The target is a metallopeptidase family protein from Eubacteriales. The site is mostly helical, with adjoining loops, and mixes nonpolar side chains with many charged ones.

Target sequence: MISFDEMGELLDKLAEELPPEFFHELNGGIILLPQVELHPEGRANDLYVLGRYFKSPDMGRYIAIYYGSFERLFSHLSGQALTAELRKTLRHEFRHHMESLSGERGLEIEDEEFMRRYRESKRGD

Starting minibinder, 63 residues: MEKEFKLIDFLIELIESPEDLEIFKKFLIYVFGKEDKEKAEKYLKELEEEYKKKFGFELLFYN

Every structure and outcome here reflects a computational prediction, not a laboratory measurement.

At the start, binder helix 1 lies against target P19, F22 and R91, helix 2 runs across target R95, M98 and L101, and helix 3 reaches target F114 and Y118. All mutations are in the binder. Each variant is made from, and compared with, the best design so far, called the working design.

## Variant 1: L21Y

L21Y is predicted to leave the binder holding the target about as tightly. Neither leucine nor the larger tyrosine makes a lasting target contact from this helix 2 position. The working design keeps L21.

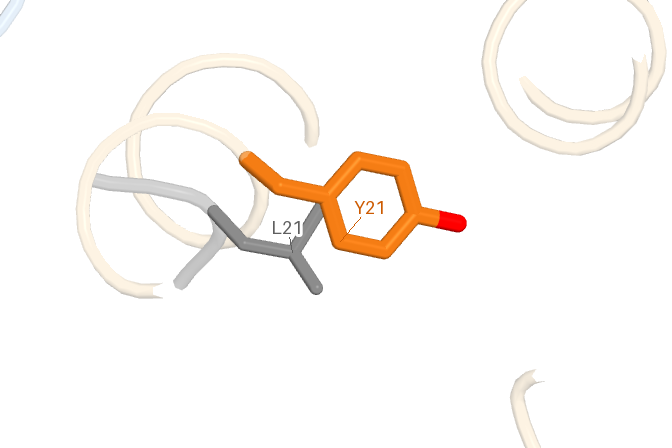
L21Y, with the old side chain gray and the new one orange; target residues, blue in close-ups, are too distant to appear here. Dashes in these pictures mark polar contacts in a single prediction; only those that persist from model to model count as bonds in the text.

## Variant 2: K26R, Y30F, V31L, F32W

If K26R, Y30F, V31L and F32W are introduced into helix 2, binding is expected to stay about the same. Binder R26 rests on target S102 as the lysine does, and binder W32 keeps the contact with target E21. Binder L31 adds target E21 to the existing contact with target H24.

Without the tyrosine hydroxyl, binder F30 loses the hydrogen bond to target E25. It still lies against target H24, E25 and L101, and trades E104 and L107 for R105. These conservative changes may each matter little or may offset one another. None is kept.

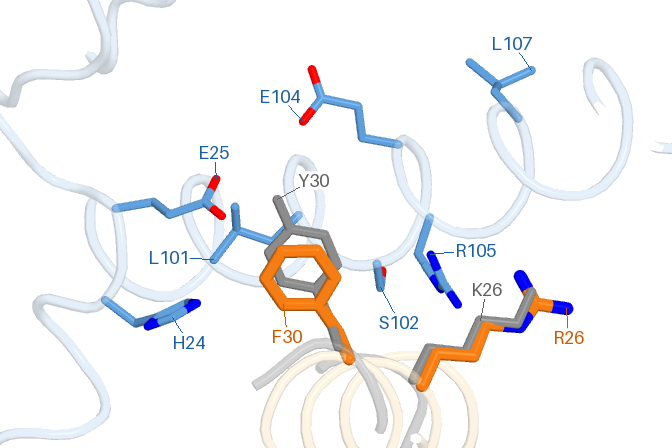
Y30F and K26R, with target H24, E25, L101, S102, E104, R105 and L107.

## Variant 3: K34S

K34S likely makes the modelled binder neither tighter nor looser. The lysine in helix 2 touches target E110, while the short serine has no lasting partner, which suggests that this contact contributes little. K34 stays.

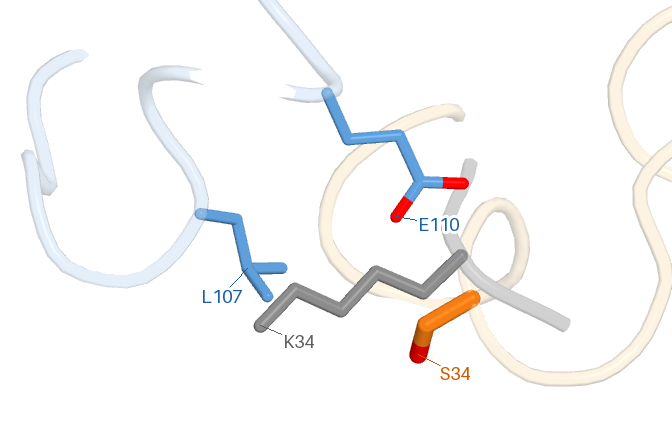
K34S, with target L107 and E110.

## Variant 4: F10T

For F10T, predicted binding improves relative to the working design. The phenylalanine in helix 1 touches target E17, L18, P19, F22 and R91, and threonine retains only P19 and F22. Elsewhere, binder I23 gains contact with target M98.

One reading is that removing a bulky ring lets the binder settle better against the nonpolar part of the site, so touching more residues need not mean a better fit. T10 joins the working design.

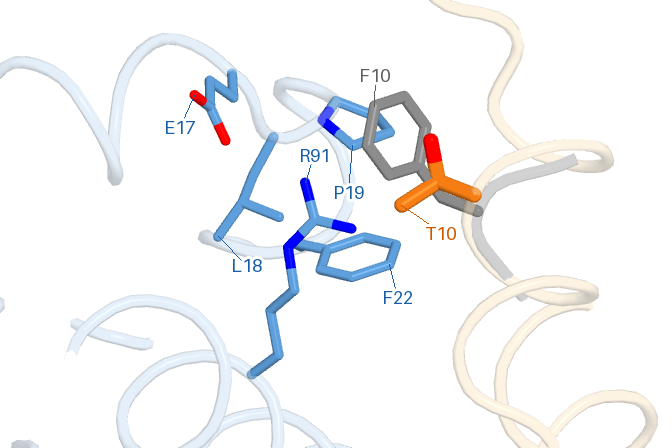
F10T, with target E17, L18, P19, F22 and R91.

## Variant 5: K26H

The K26H mutant looks like a large step backward in the prediction. Lysine at this helix 2 position lies against target S102; with histidine, the binder cannot be placed reliably, so there are no new contacts to interpret. Since arginine is tolerated in variant 2, the position may need a long, flexible, positive side chain near this acidic stretch of the target. K26 stays.

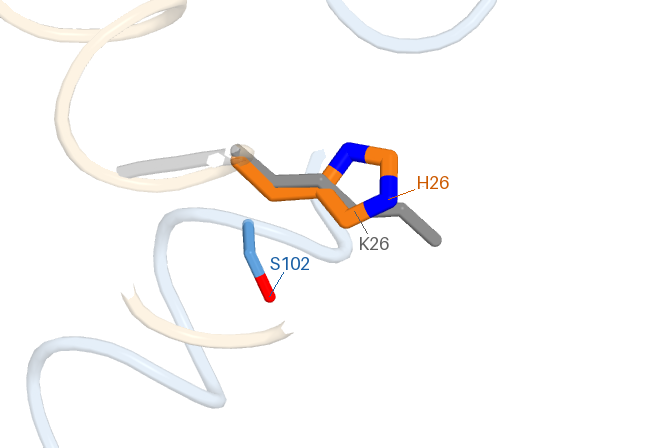
K26H, with the variant overlaid on the earlier design's pose beside target S102.

## Variant 6: F27Q

F27Q is predicted to leave the binder holding the target far less tightly. From helix 2, the phenylalanine meets target E21, M98 and L101, bridging two segments of the site. The glutamine variant has no dependable docked arrangement, plausibly because a polar amide cannot replace a ring against methionine and leucine. F27 stays.

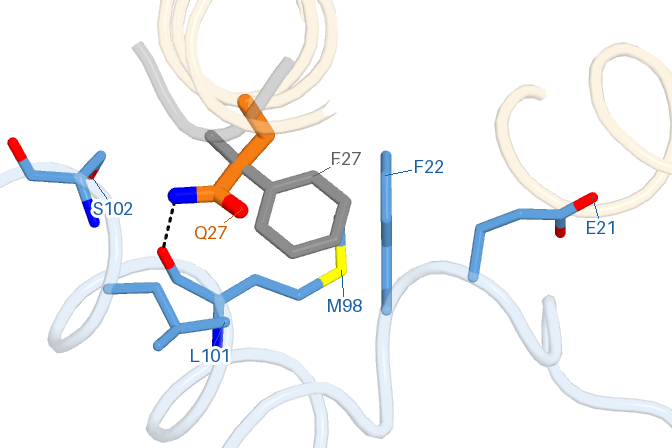
F27Q, with target E21, F22, M98, L101 and S102.

## Variant 7: Y62N

If Y62N is introduced, binding is expected to remain much as it is. The position is near the end of helix 3, and neither tyrosine nor asparagine engages the target consistently. The mutation is not carried forward.

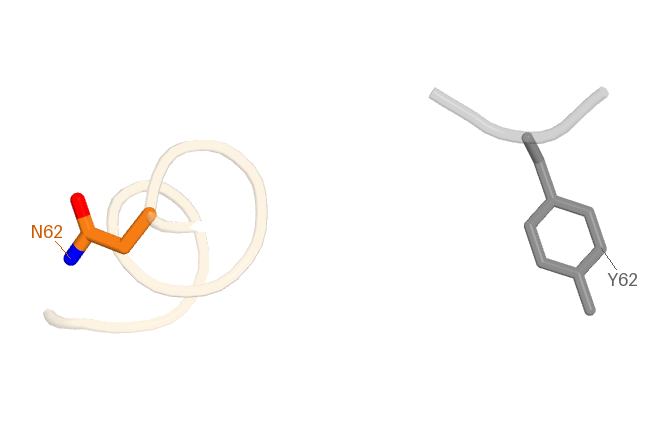
Y62N, with the old binder overlaid on the new pose and no target residue near enough to draw.

## Variant 8: K6F, L14I, Y30K, L44I

Together, K6F, L14I, Y30K and L44I likely make a tighter binder, according to the prediction. In helix 1, binder K6 only grazes target P19, whereas F6 lies against target E17, L18 and P19, offering a ring to a largely nonpolar patch. Binder I14 keeps the leucine's contacts with target F22 and R91 and adds M98.

In helix 2, Y30K gives up target H24 and E25, including the hydrogen bond. The lysine instead forms a salt bridge with target E104 and lies along target L101 and L107, an arrangement that suits its charged tip and nonpolar stem. In helix 3, binder L44 has no lasting contact in the working design, and I44 just brushes target F114 and Y118.

Elsewhere, binder E16 gains a hydrogen bond to target H92 and contact with target R95, and binder V31 reaches target E21. No single mutation can be credited, and all four enter the working design.

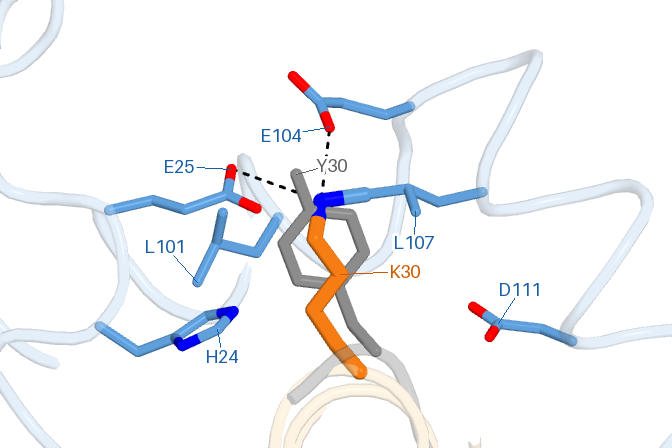
Y30K, with target H24, E25, L101, E104, L107 and D111.

## Variant 9: D20W

For D20W, computed binding deteriorates. The aspartate in helix 2 forms a salt bridge with target R95. Tryptophan touches target R95 and E99 but cannot pair charges. The hydrogen bond from binder E16 to target H92 also disappears, as does the contact between binder I23 and target M98. The large ring seems both to cost a charge pair and to disturb its neighbours. D20 stays.

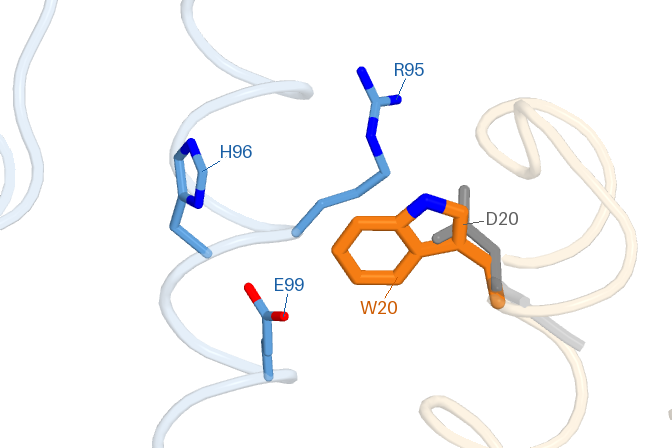
D20W, with target R95, H96 and E99.

## Variant 10: L59K

As modelled, the L59K mutant looks like a wash. This helix 3 position has no persistent target contact with either side chain, so the added charge finds no partner across the interface. L59 stays.

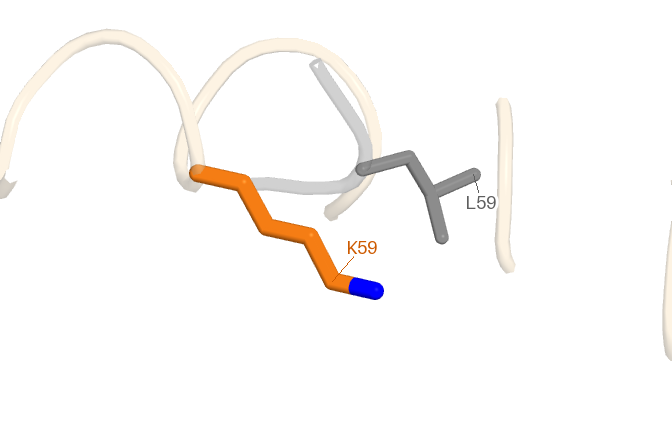
L59K, with the old binder overlaid on the new pose and no target residue within drawing range.

## Variant 11: E46H

E46H is predicted to leave the binder holding the target more tightly. Neither glutamate nor histidine makes a lasting target contact from this helix 3 position, so the contacts do not explain the gain. H46 joins the working design.

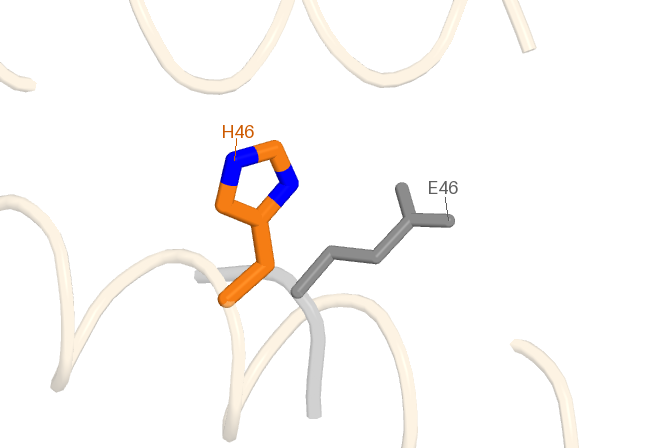
E46H, with no target residue close enough to show.

## Variant 12: F27W, I29V, A40K, E41G

If F27W, I29V, A40K and E41G are introduced, binding is expected to weaken. Binder W27 keeps target E21, M98 and L101 and adds F22, although binder F32 loses target E21.

Binder I29 in helix 2 and A40 and E41 in helix 3 all touch target F114, with E41 also reaching target Y118. Their replacements hold none of these contacts. Releasing this aromatic patch is a plausible cause, and glycine may also destabilize the helix, but the effects cannot be separated. All four are dropped.

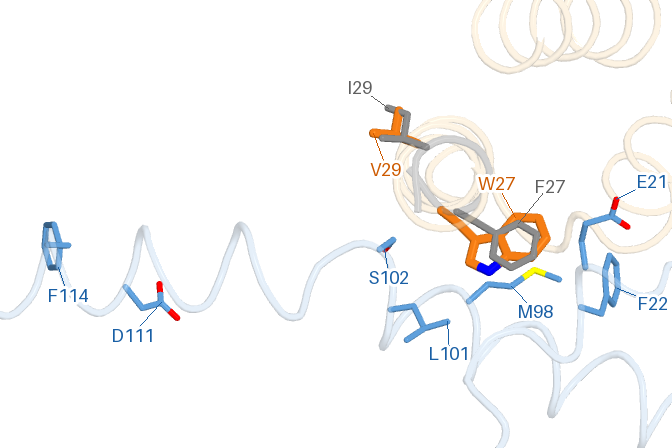
F27W and I29V, with target E21, F22, M98, L101, S102, D111 and F114.

## Variant 13: E22L

E22L likely leaves predicted binding neither tighter nor looser. Although binder position 22 is in helix 2 beside interface residues, neither glutamate nor leucine holds a target contact there. The binder keeps its glutamate.

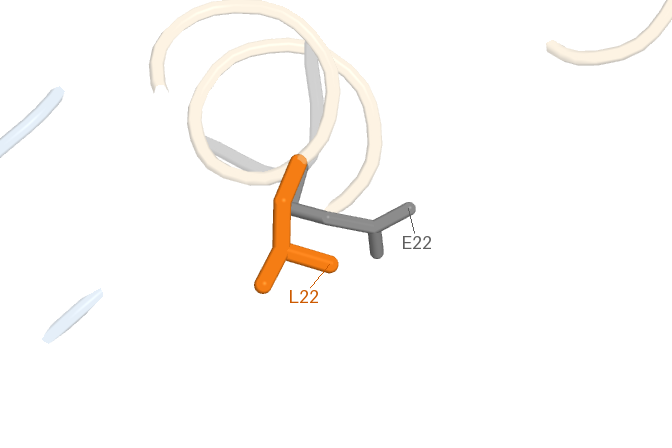
E22L, with no target residue near enough to appear.

## Variant 14: L7N

For L7N, predicted binding deteriorates sharply. The leucine in helix 1 sits against target P19, E21 and F22, and with asparagine the binder's placement becomes uncertain. A small polar amide is probably a poor cover for the proline and phenylalanine rings. L7 stays.

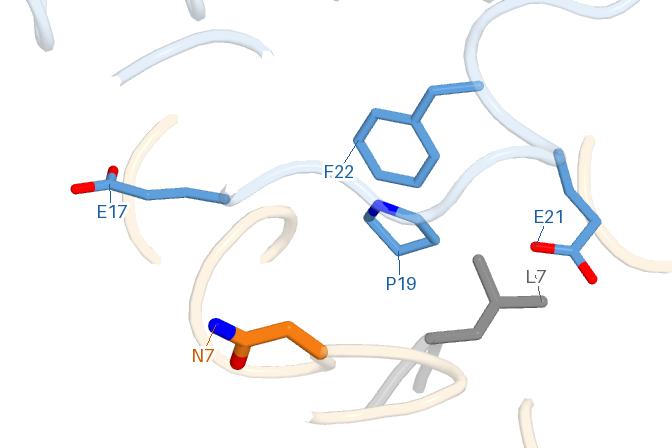
L7N, with target E17, P19, E21 and F22.

## Variant 15: Y62N

Made on the current working design, the Y62N mutant again looks like a wash in the prediction. As before, neither residue has a lasting contact with the target. Y62 stays.

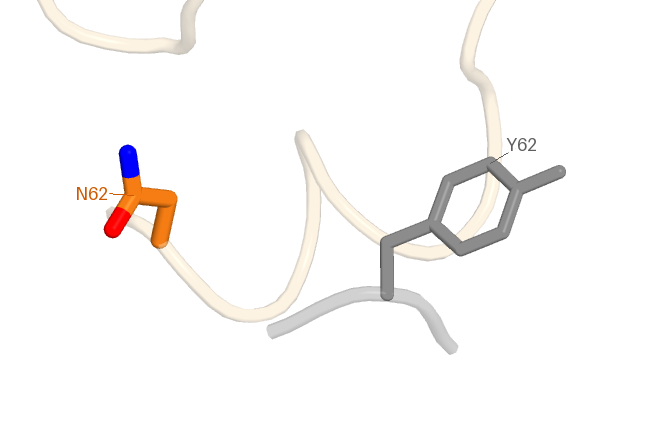
Y62N, with the old binder superimposed on the new pose and no target residue close enough to draw.

## Variant 16: L7K, F27D, I29M, E41K

L7K, F27D, I29M and E41K are predicted to leave the binder holding the target far less tightly. In the working design, binder L7 and F27 cover target P19, F22, M98 and L101 between them, while binder I29 and E41 meet target F114. The variant yields no trustworthy complex.

Charges at binder positions 7 and 27 are likely culprits, given the outcomes of L7N and F27Q, but this variant isolates no mutation. None is kept.

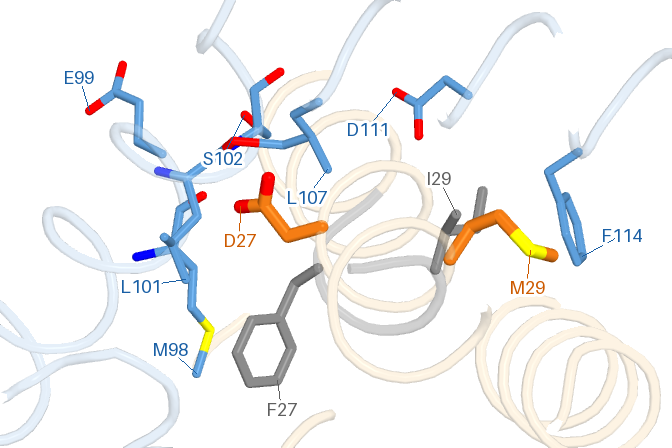
F27D and I29M, with the variant overlaid on the earlier design's pose near target M98, E99, L101, S102, L107, D111 and F114.

## The final design

The best design overall carries K6F, F10T, L14I, Y30K, L44I and E46H. It is predicted to be far better than the starting binder, and its interface is modelled with confidence.

Final sequence: MEKEFFLIDTLIEIIESPEDLEIFKKFLIKVFGKEDKEKAEKYIKHLEEEYKKKFGFELLFYN

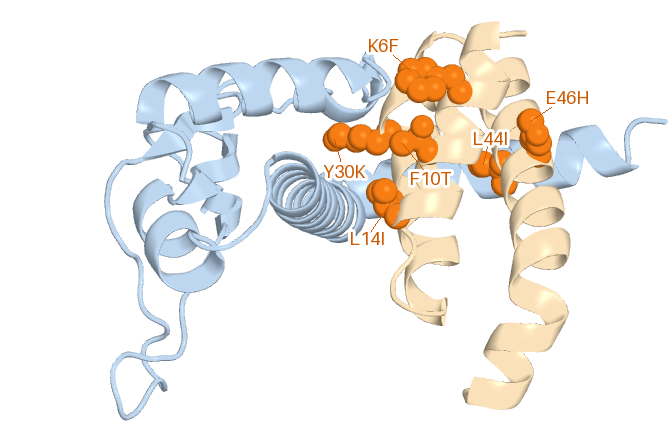
The whole final complex, with the target pale blue, the binder pale orange and side chains that differ from the start as orange spheres.

## What the target wants

The predictions favor a nonpolar centre over target P19, F22, M98 and L101. Binder L7 and F27 have the clearest support, and binder L11, I14, I23 and F24 complete that surface. At binder position 10, the smaller threonine is preferred to phenylalanine.

Around this centre, the favored design pairs charges: binder E13 with target R91, binder E16 and D20 with target R95, and binder K30 with target E104. Of these, only D20 is tested alone; K30, like F6 and I14, arrives as part of a group. Binder position 26 appears to suit lysine or arginine, and binder I29, A40 and E41 maintain contact with target F114. Binder H46 is favored for no evident structural reason, while the changes tried at binder positions 21, 22, 34, 59 and 62 make little difference.

The predictions argue against polar or charged residues at binder positions 7 and 27, histidine at 26, a bulky neutral ring at 20, and sets of mutations that let go of target F114 and Y118.